A binder for this site has to cover an oily helical surface of aromatic and aliphatic side chains while also accommodating the arginines and lysines among and beside them. The target was a transferase from Pseudomonadota, possibly a single domain of it.

Target sequence: MKPLFMNNRMFLWFVSFRHTMVGLRTLYLRKVYGMNLHPSVRISFKSHVDKTNPKGVVIGEDTVVAFNVTILAHDWATERYGAQNKITTTIGKKCFIGCGAIIMPDITIGDEVIVASGAVVTKDVPSHSLIGGNPARIIRSGIRTKSYGRLIDNDHATQSLAAKSVAG

The starting design was a 69-residue minibinder that met the target with helices 1 and 3.

Starting sequence: GISDEEAVFIFFAIFDTKDDDIKDKLIDLVKDDPSAKKTVIASGLVLAEEQGDEESFKLYERIVSKLGN

Predicted structure:
Amino acid sequence: MKPLFMNNRMFLWFVSFRHTMVGLRTLYLRKVYGMNLHPSVRISFKSHVDKTNPKGVVIGEDTVVAFNVTILAHDWATERYGAQNKITTTIGKKCFIGCGAIIMPDITIGDEVIVASGAVVTKDVPSHSLIGGNPARIIRSGIRTKSYGRLIDNDHATQSLAAKSVAG
Amino acid sequence: GISDEEAVFIFFAIFDTKDDDIKDKLIDLVKDDPSAKKTVIASGLVLAEEQGDEESFKLYERIVSKLGN
């Protein structure tokens, strides 16, 4: 939303500063909370990453966590007794965690996984999966992603564009 | 002086803390640094616009009130 009386230059500056703040948030979470985040990880301000057991949060290179995501790395039963935080919740490289998703504690999501919006992930997810639903189920296997979890389309449309490029 | 990065980190600490007395002490860390004050205020406004909720706007107002800008 563009505030009243803000001109386009001020708005563009706000957008740019917001982008910078997102990068600084990853650094902050790593340095202050000790979360095991690769520096390239992007986490929306609107997402809740576990601060009760922050060292149990592990997120790999080029993964994006959209807004209103909840990532849990503690078990209320374990925390009730207060002792060791042995739980880790791991998300691999080049994943996209869709908005509103809930990642339950003590699970491993592999590399190049897309978690659809609103999914509730209750079990380990193998690499190269598109998952969704509550509880989440595999929708597609064998997917590939590039940086920031963007799906690589391997269908006829992609092959057609490549053929067109060579011909031209 | 306080760098822009340090000022934004102070803001994140303000945002994360639930204790109002600690929030005020954190805000006071930048009160004598004009550049850091501006960065913390700007950070507060960016967060309020992003979150869009009453709590975030109240935090922004608290920051502006304490820092006098």
């Amino acid at each position: 939303m563009k505030p009243l009386f803000m001109n386009n230059r001020m708005f563009l500056w706000f957008v740019s500063f917001r982008h910078t703040m997102v990068g600084l948030r990853t650094l902050y979470l790593r340095k202050v909370y000790g979360m095991n985040l690769h520096p390239s990880v992007r986490i929306s301000f609107k997402s809740h990453v576990d601060k009760t057991n922050p060292k149990g949060v592990v997120i790999g290179e080029d993964t994006v966590v959209a807004f209103n995501v909840t990532i849990l790395a503690h078990d209320w039963a374990t925390e009730r007794y207060g002792a060791q935080n042995k739980i880790t919740t791991t998300i691999g490289k080049k994943c996209f965690i869709g908005c509103g998703a809930i990642i339950m504690p003590d699970i491993t999501i592999g590399d190049e996984v897309i978690v659809a919006s609103g999914a509730v992930v209750t079990k380990d997810v193998p690499s190269h999966s598109l998952i969704g639903g509550n509880p989440a189920r595999i929708i597609r296997s064998g997917i590939r992603t590039k940086s920031y979890g963007r799906l690589i389309d391997n269908d006829h449309a992609t092959q057609s564009l490549a053929a067109k490029s060579v011909a031209g | 002086g306080i760098s822009d990065e340090e000022a934004v980190f102070i803001f994140f600490a303000i945002f994360d803390t639930k204790d109002d007395d600690i929030k005020d002490k954190l805000i006071d860390l930048v009160k004598d640094d004009p550049s850091a004050k501006k960065t913390v205020i700007a950070s507060g406004l960016v967060l309020a616009e992003e979150q869009g909720d009453e709590e975030s706007f109240k935090l922004y107002e608290r920051i502006v009130s304490k820092l006098g800008n």

Every structure and every verdict on binding here came from prediction, not measurement. Each variant carried replacements in the template, meaning the best binder design up to that point.

## Variant 1: position 16

Binder Asp16, in helix 1, was changed to Pro. The aspartate had hydrogen-bonded to target Tyr28 and Tyr33 and formed a salt bridge with Lys51. The variant ranked far worse, and no reliable pose emerged. Proline lacks both a carboxylate and a backbone NH, so it probably removed those polar links and strained the helix.

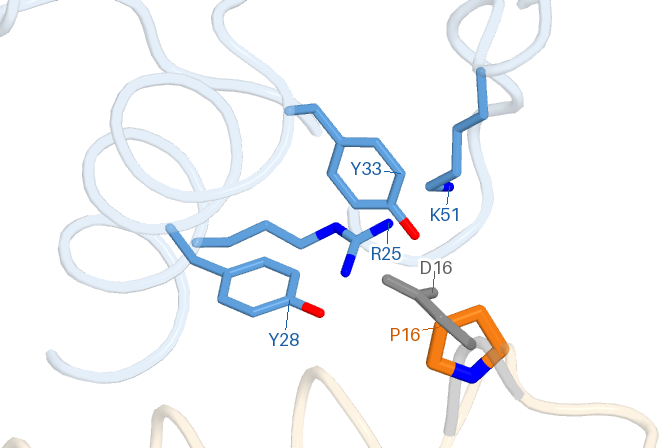
Asp16 to Pro, overlaid on the template's pose, with the old side chain gray, the new one orange, and target Arg25, Tyr28, Tyr33 and Lys51 blue. Each close-up shows one of several predicted models, with close polar atoms joined by dashes; the text counts only contacts that most of the models share.

## Variant 2: positions 46 and 50

Helix 3 received Val46 to Leu and Glu50 to Trp. The valine had nestled among target Phe14, Phe17, Arg18 and Met21, while the glutamate paired with Arg18. This combination underperformed badly in silico and could not be placed with confidence. Crowding by larger side chains and loss of the charge pair were both plausible causes.

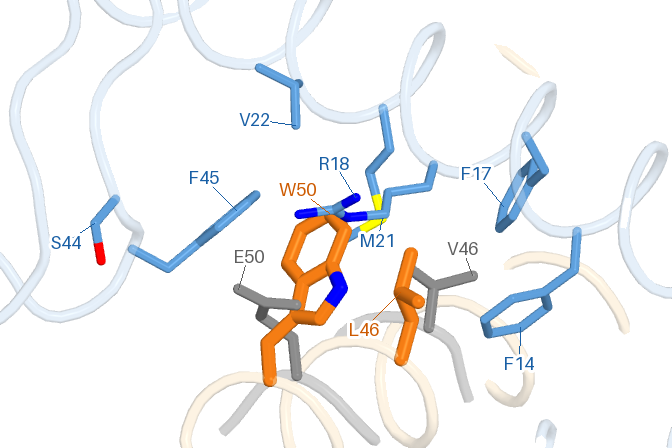
Val46 to Leu and Glu50 to Trp near target Phe14, Phe17, Arg18 and Met21.

## Variant 3: positions 12 and 16

Phe12 to His accompanied Asp16 to Glu. The binder's phenylalanine had lain against target Met21, Leu24, Arg25, Tyr28 and Phe45, beside the aspartate's partners Tyr33 and Lys51. By the model, binding became far less likely, with no dependable pose. Histidine may have been too polar for that surface, or glutamate too long for the existing hydrogen bonds.

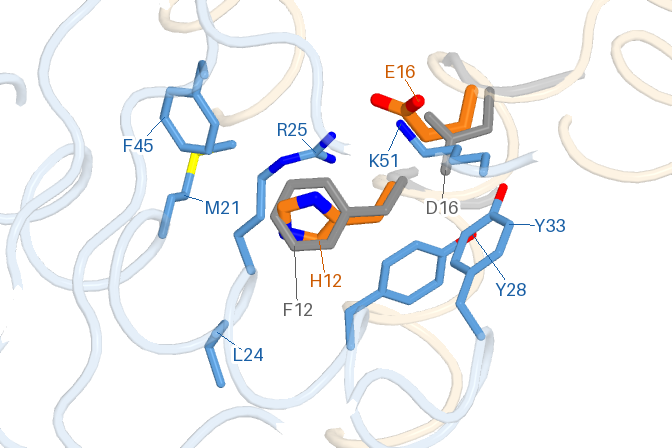
Phe12 to His and Asp16 to Glu on the template's pose, with target Met21, Tyr28, Tyr33 and Lys51.

## Variant 4: positions 16 and 50

Asp16 to Ile and Glu50 to Asp altered the binder acids that paired with target Lys51 and Arg18, respectively. Together they were predicted to be very harmful, and the pose was uncertain. Isoleucine cannot make aspartate's polar contacts, although this variant alone could not assign the blame.

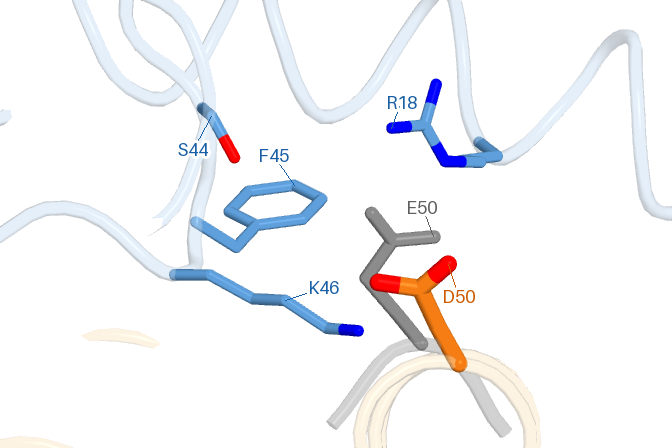
Glu50 to Asp on the template's pose, beside target Arg18, Phe45 and Lys46.

## Variant 5: positions 15 and 49

Phe15 to Tyr and Glu49 to His changed binder residues at the rim, the first grazing target Arg25 and the second Met1 and Pro3. The ranking stayed about level, and the template was retained. Tyr15 made no lasting contact, while His49 rested on target Pro3 and Phe14 and binder Leu45 lost touch with Phe14. Gain and loss may have cancelled.

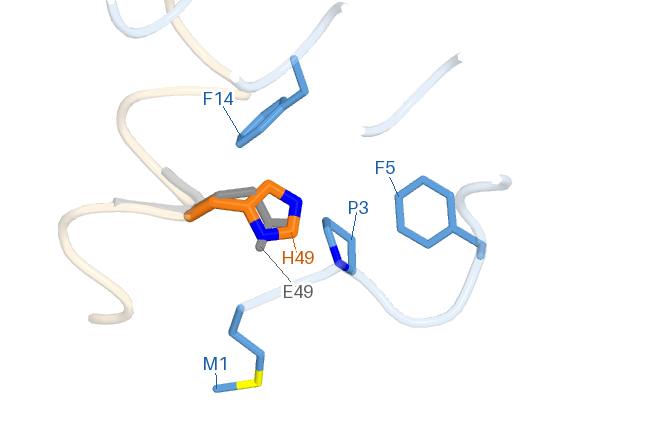
Glu49 to His with target Met1, Pro3, Phe5 and Phe14.

## Variant 6: positions 8 and 13

Helix 1 took Val8 to Ala and Ala13 to Ser. The valine had touched target Leu24, and the backbone of Ala13 had hydrogen-bonded to target Tyr28. The variant ranked worse, without a trustworthy pose. Both replacements reduced hydrophobic character, which perhaps left this target helix less well covered.

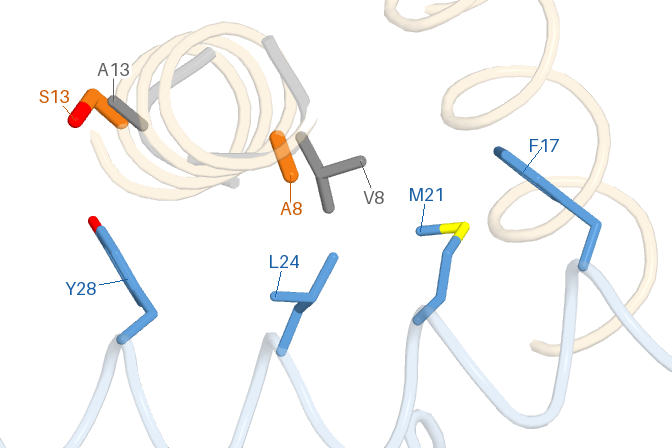
Val8 to Ala and Ala13 to Ser facing target Phe17, Met21, Leu24 and Tyr28.

## Variant 7: positions 8 and 43

Val8 to Tyr was combined with Ser43 to Leu, at binder positions that had contacted target Leu24 and Met21, respectively. The pair was expected to hurt severely, and the model found no convincing arrangement. Either larger side chain might have held the helices away from the target.

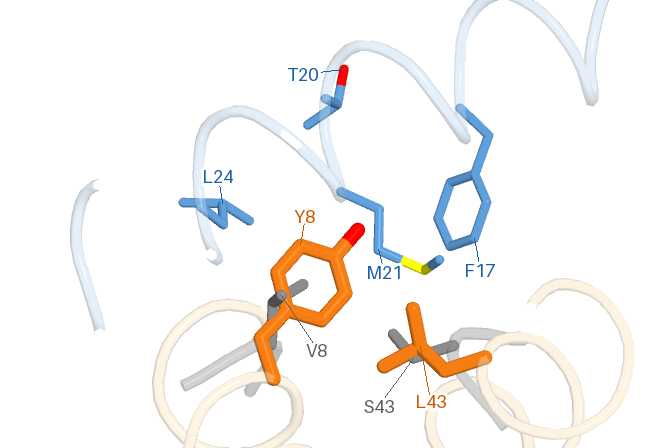
Val8 to Tyr and Ser43 to Leu near target Phe17, Thr20, Met21 and Leu24.

## Variant 8: positions 12 and 47

The replacements were Phe12 to Tyr, in the middle of the binder's helix 1 contacts, and Leu47 to Ser. Both old residues had leaned on target Phe45. The variant underperformed in silico. Tyr12 kept most of the ring's contacts and hydrogen-bonded to the backbone of target Met21 but lost Leu24, while Ser47 made no persistent contact. New hydrogen bonding apparently did not repay the lost hydrophobic packing.

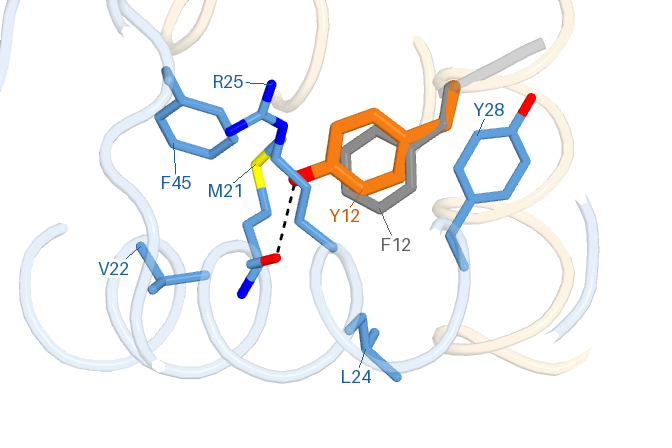
Phe12 to Tyr among target Met21, Leu24, Arg25, Tyr28 and Phe45.

## Variant 9: positions 8 and 50

Val8 to Glu and Glu50 to Leu changed the binder's contacts with target Leu24 and Arg18, respectively. The result ranked far below the template and had no well-defined pose. A likely explanation was mismatched chemistry, with a charge facing leucine and a hydrocarbon facing arginine, though either might have sufficed.

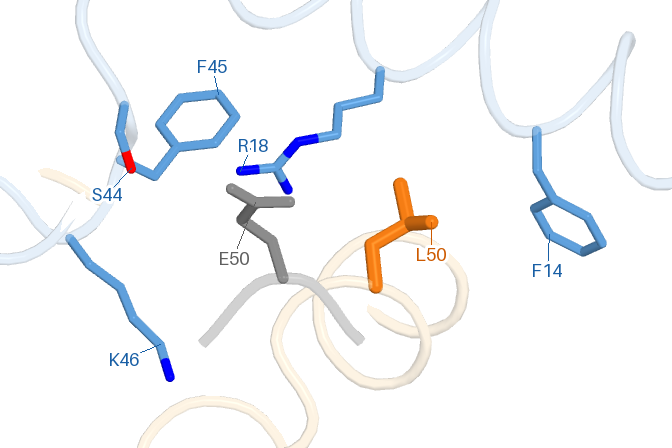
Glu50 to Leu beside target Phe14, Arg18 and Phe45.

## Variant 10: positions 5 and 43

Glu5 to Leu came with Ser43 to Lys. The binder's glutamate had rested on target Leu24, and its serine on Met21. The model judged binding far less likely and left the placement unresolved. Leucine should suit a leucine neighbour, so suspicion fell on the long, charged lysine, although it was not tested alone.

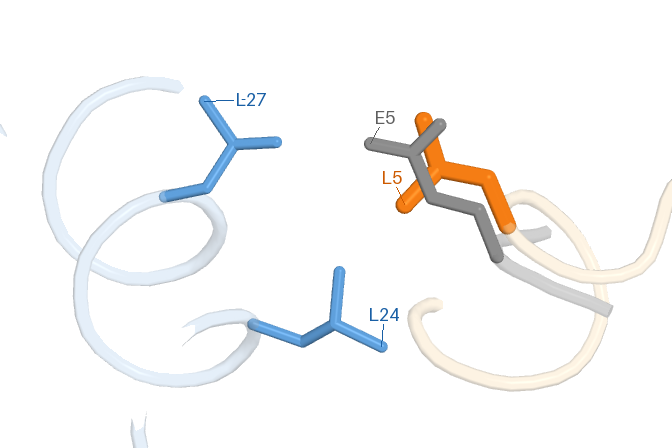
Glu5 to Leu on the template's pose, with target Leu24 and Leu27.

## Variant 11: position 50

Glu50 to Asp shortened the binder's salt-bridge partner for target Arg18 by one methylene. It outperformed the template in silico by a wide margin and became the new template. Asp50 kept the bridge and touched target Phe45. Elsewhere, binder Phe15 settled against target Arg25, and binder Asp16 lost its bonds to target Tyr28 and Lys51.

The shorter acid may have held the charge pair with less strain or flexibility. The result also implicated Ile16 in the poor ranking of variant 4.

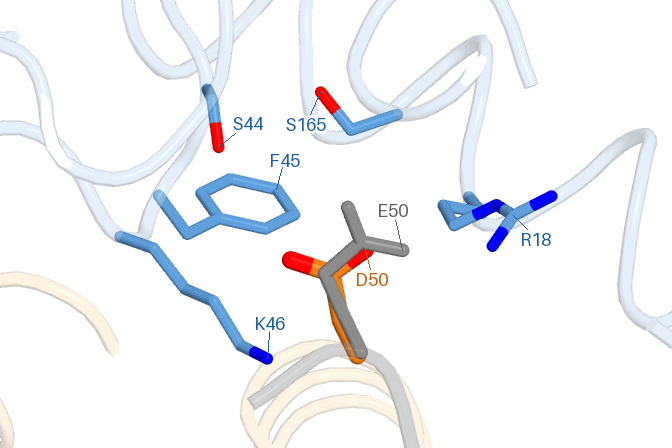
Glu50 to Asp with target Arg18, Ser44, Phe45 and Lys46.

## Variant 12: positions 15 and 46

Phe15 to Asp and Val46 to Glu introduced two acids into the binder. The ring had covered target Arg25, and the valine had occupied the cluster around Phe14, Phe17 and Met21. The change was predicted to be highly harmful, and no credible pose remained. Despite the nearby arginines, burying a carboxylate at position 46 was probably costly, and losing the ring may have contributed.

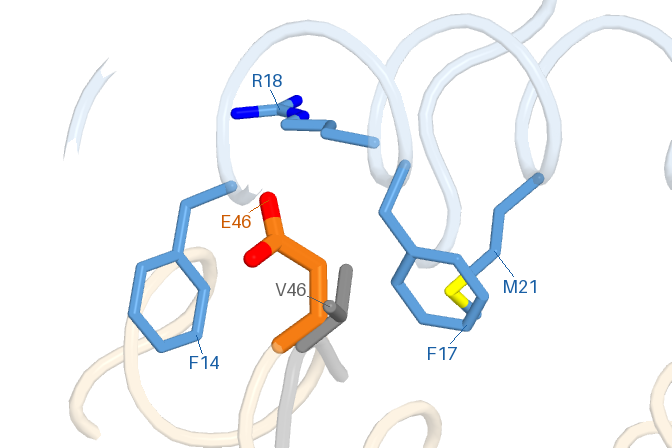
Val46 to Glu amid target Phe14, Phe17, Arg18 and Met21.

## Variant 13: positions 50 and 51

Helix 3 received Asp50 to Gln and Gln51 to Trp. The aspartate had paired with target Arg18, while the glutamine had touched Lys46 and made a backbone hydrogen bond to it. This variant ranked far worse. Gln50 still touched target Arg18, without a salt bridge, and Trp51 lay on target Phe45 and Lys46, without the hydrogen bond. Helix 1 contacts also shifted. Added bulk seemed a poor substitute for the polar links.

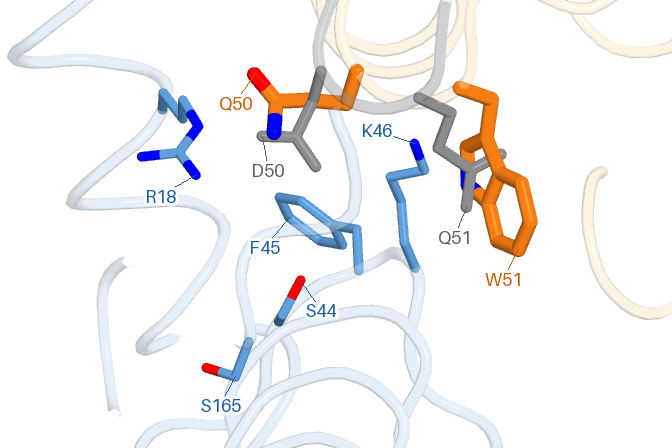
Asp50 to Gln and Gln51 to Trp near target Arg18, Phe45 and Lys46.

## Variant 14: positions 13 and 50

Ala13 to Glu was paired with Asp50 to Glu. The binder's alanine had bonded through its backbone to target Tyr28, and its aspartate had bridged to Arg18. The pair was expected to hurt greatly. The binder adopted a different pose, in which Glu13 claimed target Arg18 and Glu50 moved to target Gly133. Restoring Glu50 presumably surrendered the earlier gain, but the starting design had held its pose with that residue, so Glu13 probably drove the move.

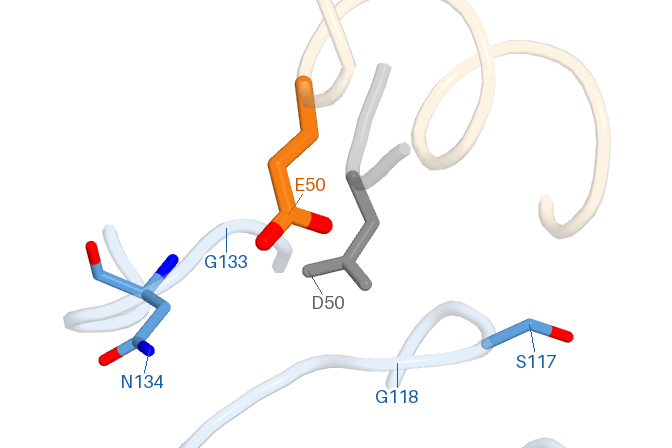
Asp50 to Glu, with the old binder overlaid on the new pose near target Ser117, Gly118, Gly133 and Asn134.

## Variant 15: positions 5 and 15

Helix 1 took Glu5 to Val and Phe15 to Met, where it had touched target Leu24 and Arg25, respectively. The variant was more likely to bind, by the model, and both replacements entered the template. Val5 stayed on target Leu24, and Met15 reached both Arg25 and Phe45. Binder Phe9 also gained target Val32, and binder Asp53 paired with target Lys46. A nonpolar partner for leucine and a more adaptable chain at position 15 could each have helped.

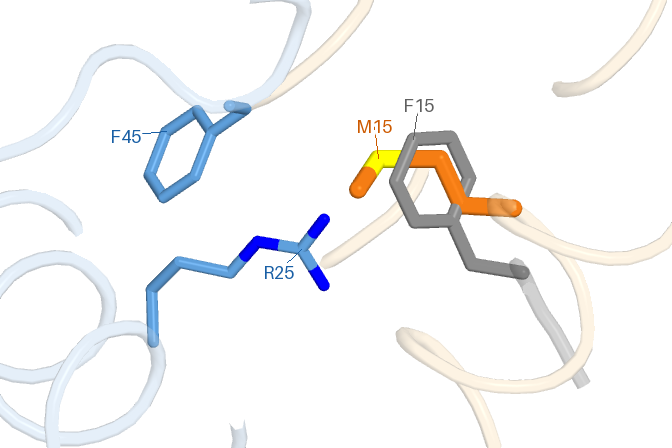
Phe15 to Met with target Arg25 and Phe45.

## Variant 16: positions 49 and 51

Glu49 to Met and Gln51 to Ala altered helix 3. The glutamate had lain against target Phe14, while the glutamine had touched Lys46 and hydrogen-bonded to Ser44. Predicted to be helpful, the pair was carried forward. Met49 covered target Pro3 and Phe14, and Ala51 kept the contact with target Lys46 but not the hydrogen bond. Methionine plausibly suited that nonpolar patch better than an acid, though the two effects were not separated.

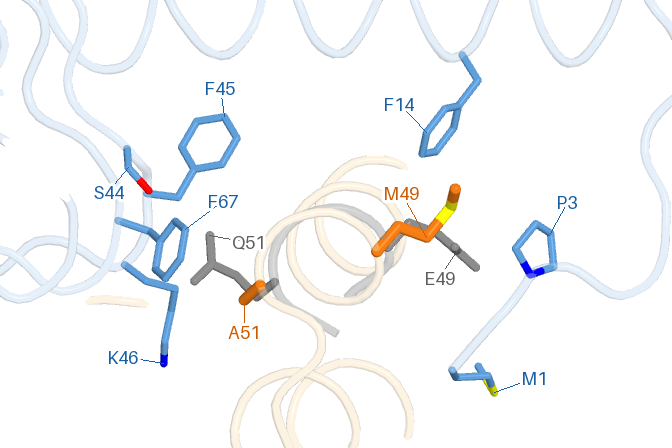
Glu49 to Met and Gln51 to Ala beside target Pro3, Phe14, Ser44 and Lys46.

## Variant 17: positions 12 and 45

Phe12 to Tyr was joined by Leu45 to Tyr. The binder's phenylalanine had spanned the target surface from Met21 to Tyr28, and its leucine had met Phe14. The variant underperformed sharply in silico, with no secure placement. As in variant 8, a hydroxyl at position 12 may have been unwelcome, but a bulky ring at position 45 could also have interfered.

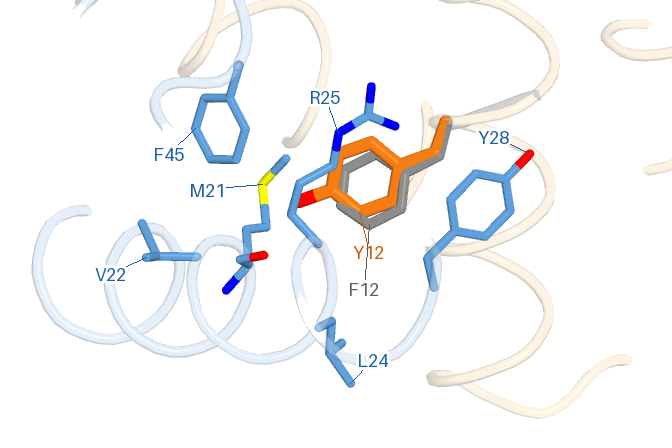
Phe12 to Tyr on the template's pose, among target Met21, Leu24, Arg25, Tyr28 and Phe45.

## Variant 18: positions 12 and 13

Phe12 to Arg and Ala13 to Phe changed adjacent binder residues. The ring had sat between target Met21, Tyr28 and Phe45, whereas the alanine now only brushed Tyr28. The ranking fell steeply, and the model could not settle on a pose. Arginine likely brought a charge into nonpolar surroundings near target Arg25, and the new ring may have lacked room.

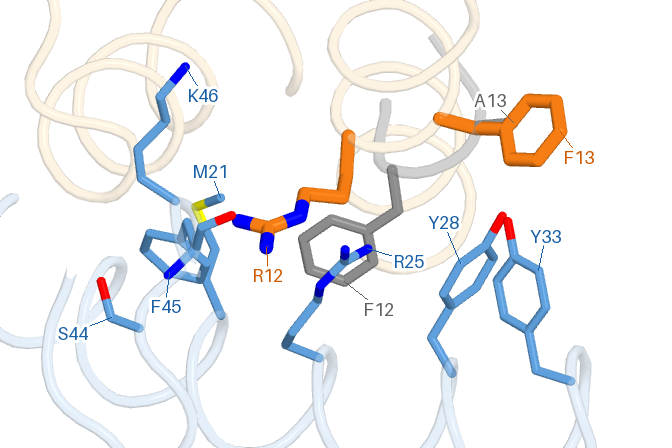
Phe12 to Arg and Ala13 to Phe near target Met21, Arg25, Tyr28 and Phe45.

## The resulting design

The best design was variant 16, which ranked far better than the start and had a confidently predicted interface. It carried Glu5 to Val, Phe15 to Met, Glu49 to Met, Glu50 to Asp and Gln51 to Ala.

Final sequence: GISDVEAVFIFFAIMDTKDDDIKDKLIDLVKDDPSAKKTVIASGLVLAMDAGDEESFKLYERIVSKLGN

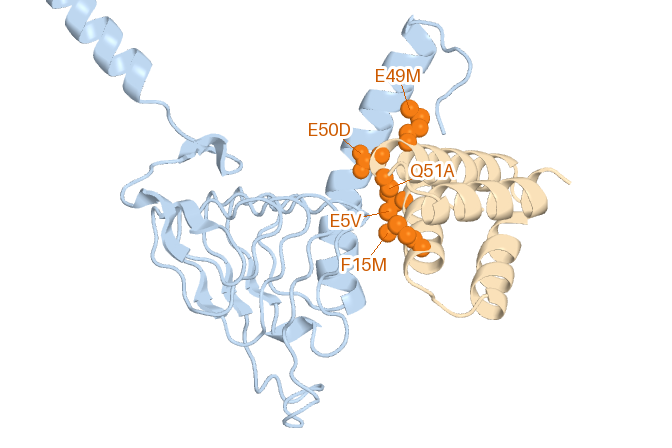
The whole final complex, with the target pale blue, the binder pale orange and side chains that differ from the start as orange spheres.

## What the target wanted

The predictions favored a closely fitted nonpolar core. Binder Val8, Phe9 and Phe12 covered the target helix around Leu24 and Tyr28, while binder Val46 sat among target Phe14, Phe17 and Met21. At the binder's rim, they favored Val5 with Met15 and Met49 with Ala51, nonpolar residues that were assessed only in those pairs.

They also favored short acids facing the target's basic residues. The clearest case was binder Asp50 opposite target Arg18, where even glutamate ranked far lower. Binder Asp16 finished paired with target Arg25 and hydrogen-bonded to Tyr33, and every variant that replaced it ranked far worse.

Proline at binder position 16 was strongly disfavored. On the less direct evidence of paired replacements, the predictions also argued against charge at binder positions 8, 12 or 46, more polar rings in place of Phe12, large side chains in place of Ala13 or Ser43, and trimming Val8 or Leu47.